Client: What surface of the VHS1019 protein does this 63-residue minibinder cover?

The target sequence is: MQTLNEAVSEAVQELSVTKTRLELIHQLGKTCPTLSTPTATRVMAQGEADLFEALNALRANQYDAAAVKLNDVITKVNYLSDTLANSLNPVLQPGEEFASSLKNMIYSVRRDLARSHTNAREYGARLQ

The starting binder is: VSRENWRPLTPAGRRIVRQAIAILEKLIRELEEAEARGEGTRESRQLLREVKRMARYLKDRLA

Consultant: It covers a mostly helical surface. The binder's first helix lies against target T20, L24, Q27, L28 and T31. Its second helix runs past target E14, V17 and R21 and reaches E97, F98, S101 and M105. All structures and binding changes here are computed from modelled interfaces, not measured. Each round is compared with the parent, meaning the best design up to that point.

Client: The first replacement is R7T, in a binder loop. How does it fare?

Consultant: R7T is predicted to impair binding, so the starting design remains the parent. The arginine only grazes target Q93, and the shorter threonine keeps no steady contact. Lost reach or lost positive charge may matter, but so faint a contact explains little.

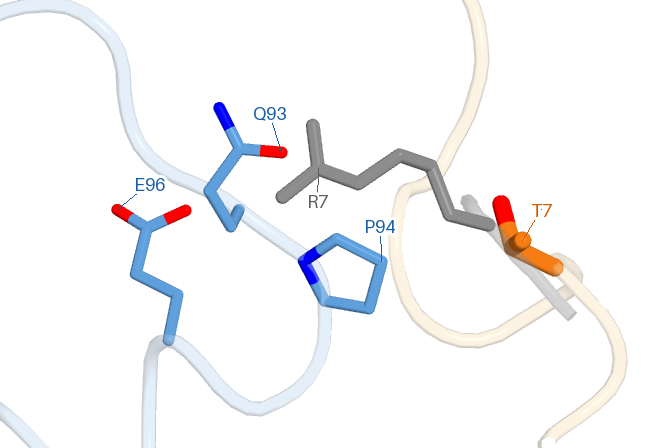
R7T near target Q93, P94 and E96, with the old side chain in gray, the new one in orange and target residues in blue. Dashes in these pictures mark polar contacts in a single prediction; the text follows the consensus of the predictions, so the two can differ.

Client: What about G13E together with E43Y?

Consultant: The pair is predicted to improve binding greatly, and both replacements enter the parent. In the second helix, binder E43 lies against target E14 and V17, putting two negative charges close together. Tyrosine removes that pairing, spreads its ring across target E10, Q13, E14 and V17, and hydrogen bonds to E10. Nearby, binder R42 gains a salt bridge with E10, and binder T41 meets target Q13.

In the first helix, the new E13 just brushes target V91, L92 and Q93, where glycine had no steady contact. The contacts point toward position 43, though this round alone cannot divide the credit.

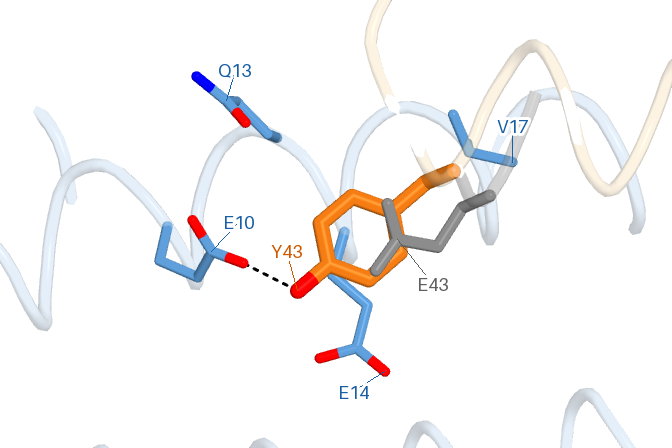
E43Y with target E10, Q13, E14 and V17.

Client: What does I23F do in the first helix?

Consultant: It underperforms in silico by a wide margin and is dropped. Binder I23 rests against target Q27 and L28. Phenylalanine instead meets target E23, L24 and Q27, and the whole binder shifts. Some new contacts form, but binder A20 leaves target F98, and binder L9 and V17 leave target P94. I infer that the ring is too bulky to sit where isoleucine does.

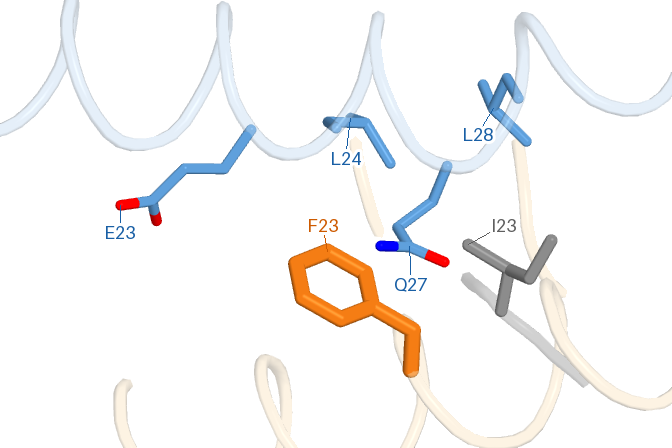
I23F with target E23, L24, Q27 and L28.

Client: And Y43E, with E13 left in place?

Consultant: A large loss of binding is predicted, so Y43 stays. Glutamate again sits close to target E14, the contacts with target E10 and Q13 disappear, and binder R42 loses its salt bridge. This isolates position 43 as important: the acidic patch appears to suit a broad, neutral ring much better than another carboxylate.

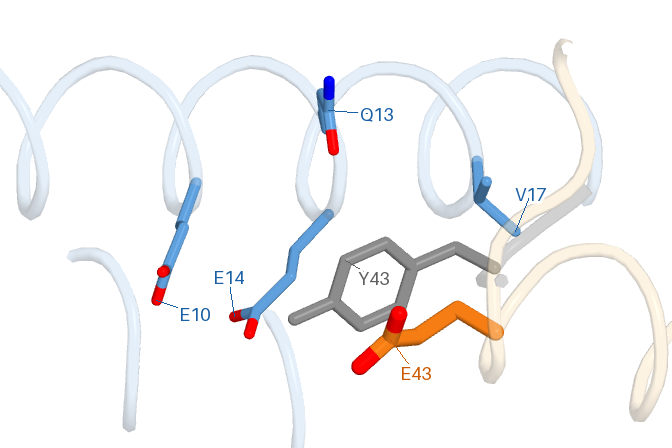
Y43E with target E10, Q13, E14 and V17.

Client: How does R61T compare, near the end of the second helix?

Consultant: Predicted binding is essentially unchanged, and the parent keeps R61. The arginine makes only glancing contact with target P94, and threonine makes nothing steady. Binder V17 also loses touch with P94, at no apparent cost.

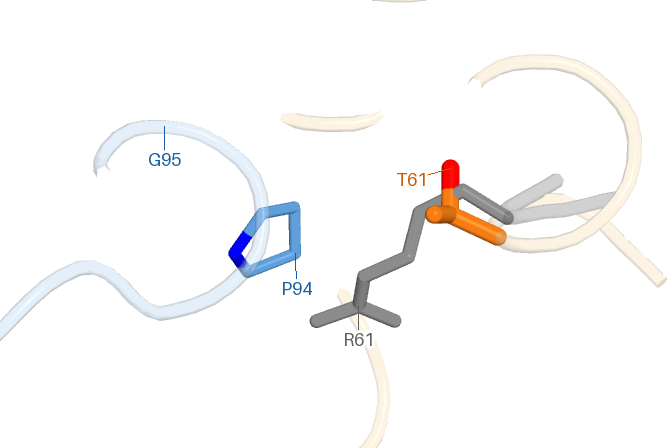
R61T near target P94 and G95.

Client: What happens with R7E plus E50A?

Consultant: Together they are predicted to impair binding severely, and neither is kept. The variant has no reliable placement on the target, so its contacts cannot be described. In the parent, binder R7 skims target V91 and Q93, while binder E50 forms a salt bridge with target R21. Alanine cannot make that bridge, and position 7 has its charge reversed. Either change could be responsible.

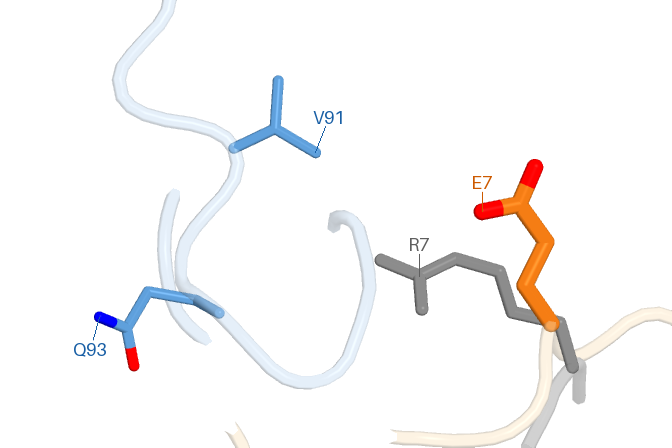
R7E near target V91 and Q93, with the variant overlaid on the parent's pose.

Client: Next come E13Y and L47Q.

Consultant: This variant heavily underperforms in silico, and the parent stands. Binder Y13 finds no steady partner where glutamate had light contacts. In the second helix, binder L47 nestles against target V17, T20 and R21, whereas glutamine retains only V17. Binder Y57 also loses target E97. Putting a polar amide in place of a well-packed leucine is a plausible cause, but the tyrosine may contribute.

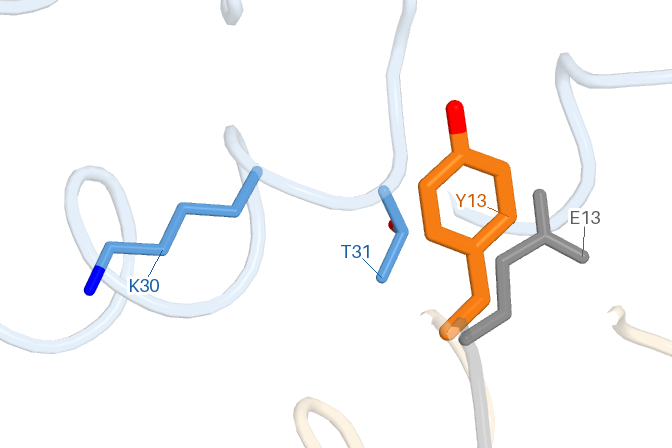
E13Y near target K30 and T31, with the parent binder overlaid on the variant's pose.

Client: What is the result of I16R with Y57F?

Consultant: They perform about level with the parent in silico and are not carried forward. Binder position 16 trades isoleucine's contact with target L92 for arginine's with target T31. At position 57, phenylalanine lies against target E97 as tyrosine does, suggesting the hydroxyl adds little. Binder L9 and V17 both lose target P94 while binder R7 gains it, so losing those particular contacts need not be costly.

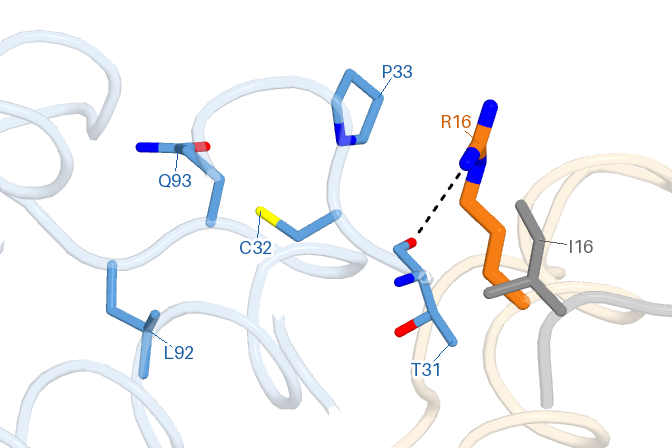
I16R with target T31, C32, P33, L92 and Q93.

Client: And I23R combined with Y57S?

Consultant: Binding is predicted to be sharply impaired, so both are discarded. Arginine only brushes target L24 and Q27, giving up isoleucine's packing against L28. Serine leaves target E97 for F98 and hydrogen bonds to its backbone. As with I23F, the binder shifts and its A20 loses target F98. That resemblance casts suspicion on position 23, although removing the ring at 57 could also hurt.

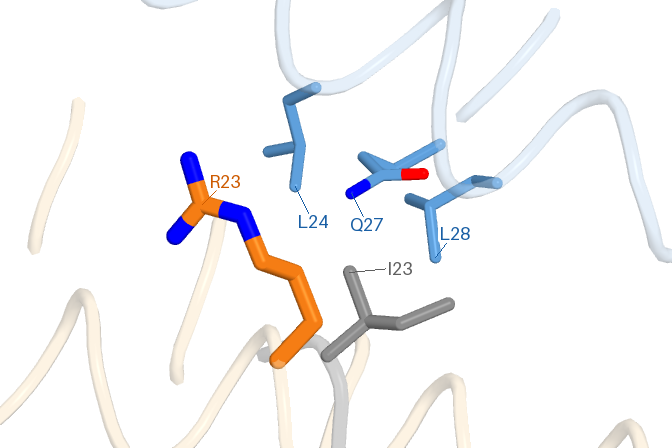
I23R with target L24, Q27 and L28.

Client: Does E13D alone change anything?

Consultant: It makes no appreciable difference to predicted binding, and E13 remains. The shorter aspartate loses glutamate's faint contacts with target V91, L92 and Q93, while a few loop contacts rearrange. Those faint contacts therefore seem dispensable.

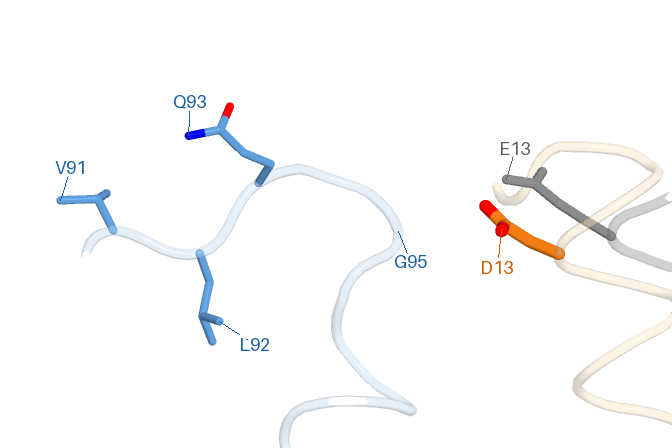
E13D near target V91, L92, Q93 and G95.

Client: What about two alanines, E13A and L27A?

Consultant: The variant roughly matches the parent in silico and is not adopted. Binder A13 touches target P94 in place of the neighboring loop residues. Binder A27 keeps target L24 but no longer reaches target T20 as leucine does. Unless the two effects cancel, neither the charge at 13 nor the full leucine at 27 is essential.

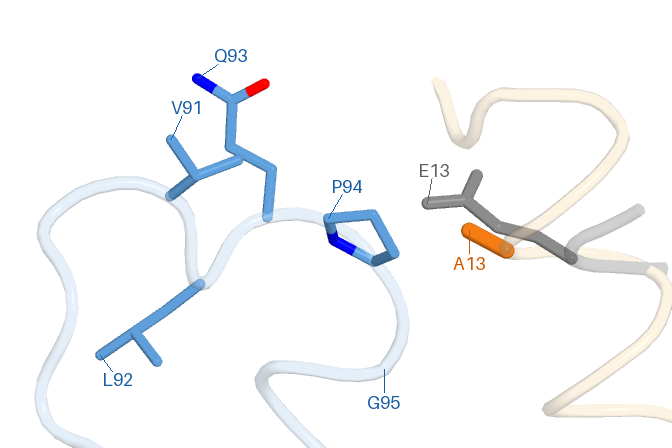
E13A with target V91, L92, Q93, P94 and G95.

Client: How does I23F do when paired with E50W?

Consultant: The combination is predicted to impair binding badly, leaving the parent as it is. Both new rings lie against target L24. Binder position 23 loses target Q27 and L28, and position 50 loses its salt bridge with target R21. Once more the binder shifts and its A20 leaves target F98. Since I23F is already very costly alone, this says little about tryptophan itself.

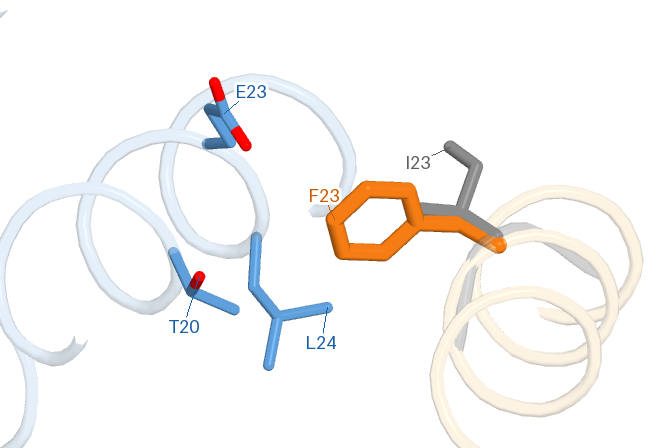
I23F with target T20, E23 and L24, with the parent binder overlaid on the variant's pose.

Client: And S44F with E50L, both in the second helix?

Consultant: They underperform drastically in silico and are set aside. No trustworthy pose emerges, so I can reason only from the parent. Binder S44 just reaches target V17, and a phenylalanine might crowd that spot. Leucine cannot replace the ionic pairing of binder E50 with target R21. The two effects cannot be separated.

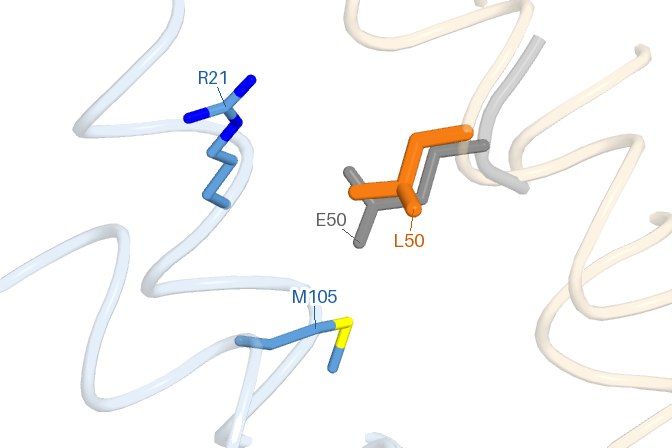
E50L with target R21 and M105.

Client: What does A20R do in the first helix?

Consultant: A20R is predicted to improve binding and becomes part of the parent. Alanine touches only target F98. Arginine keeps that contact, extends along target L28 and T31, and hydrogen bonds to T31, including its backbone. Its hydrocarbon stem can lie against nonpolar neighbors while its tip donates hydrogen bonds, which probably explains the gain on this mixed surface.

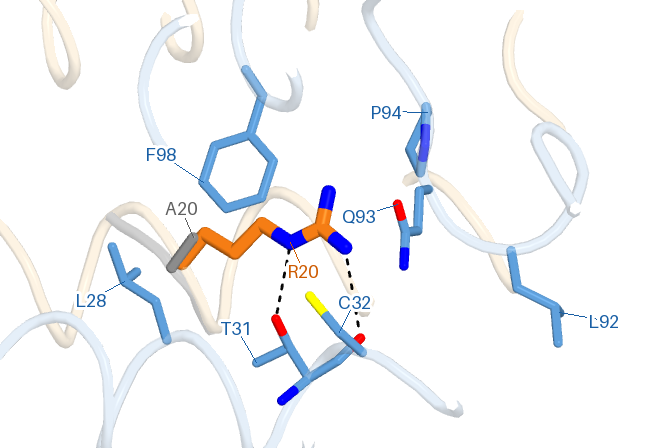
A20R with target L28, T31, C32, L92, Q93, P94 and F98.

Client: What follows from R20A together with E50Q?

Consultant: The pair underperforms in silico, so R20 and E50 both stay. Binder A20 retains only target F98, losing the contacts with L28 and T31 and the hydrogen bonds. Binder Q50 still reaches target R21, through a hydrogen bond instead of a salt bridge. Undoing A20R could account for the decline by itself, so the cost of glutamine is uncertain.

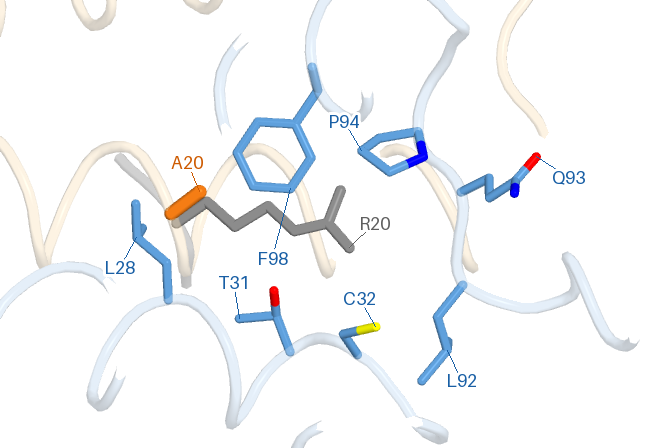
R20A with target L28, T31, C32, L92, Q93, P94 and F98.

Client: And Y43F?

Consultant: Predicted binding holds about steady, and the parent keeps Y43. Phenylalanine loses the hydrogen bond to target E10 but still covers target E10, Q13, E14 and V17. Taken with Y43E, this suggests that ring packing and the absence of negative charge matter more than the hydroxyl.

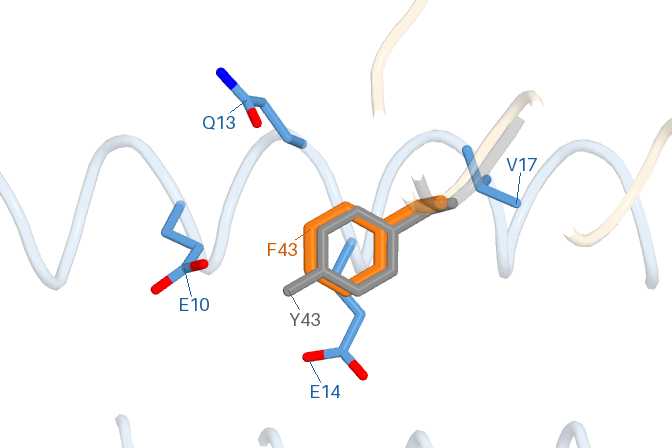
Y43F with target E10, Q13, E14 and V17.

Client: Which design comes out best overall?

Consultant: The one carrying G13E, A20R and E43Y. It far outperforms the starting binder in silico, and its interface is predicted with confidence.

Its sequence is: VSRENWRPLTPAERRIVRQRIAILEKLIRELEEAEARGEGTRYSRQLLREVKRMARYLKDRLA

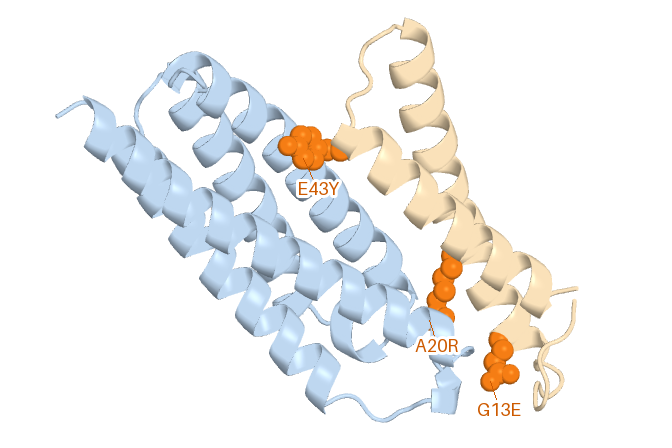
The final complex, with the target in pale blue, the binder in pale orange and the side chains from G13E, A20R and E43Y as orange spheres.

Client: So what does this target want from a binder?

Consultant: The predictions most clearly favor three features. Binder position 43 should carry an aromatic ring, tyrosine or phenylalanine, across target E10, Q13, E14 and V17. Position 20 does better with arginine, reaching from target F98 to L28 and T31. Position 23 suits a compact, branched hydrophobic side chain, isoleucine, against target Q27 and L28.

With less certainty, because they change only alongside other residues, the predictions favor leucine at binder 47 against target V17, T20 and R21, and glutamate at 50 opposite R21. Arginine is preferred to threonine at binder 7, for unclear reasons. Binder L24, M54 and L58 supply hydrophobic contacts around target L24, L28, F98 and M105, but are never varied. Binder positions 13, 16, 27 and 61 tolerate some substitutions, and 57 accepts either ring tried.

The predictions argue against glutamate at binder 43 beside the target's acidic patch, and against bulkier side chains at 23. They also call for caution in removing a polar partner for target R21.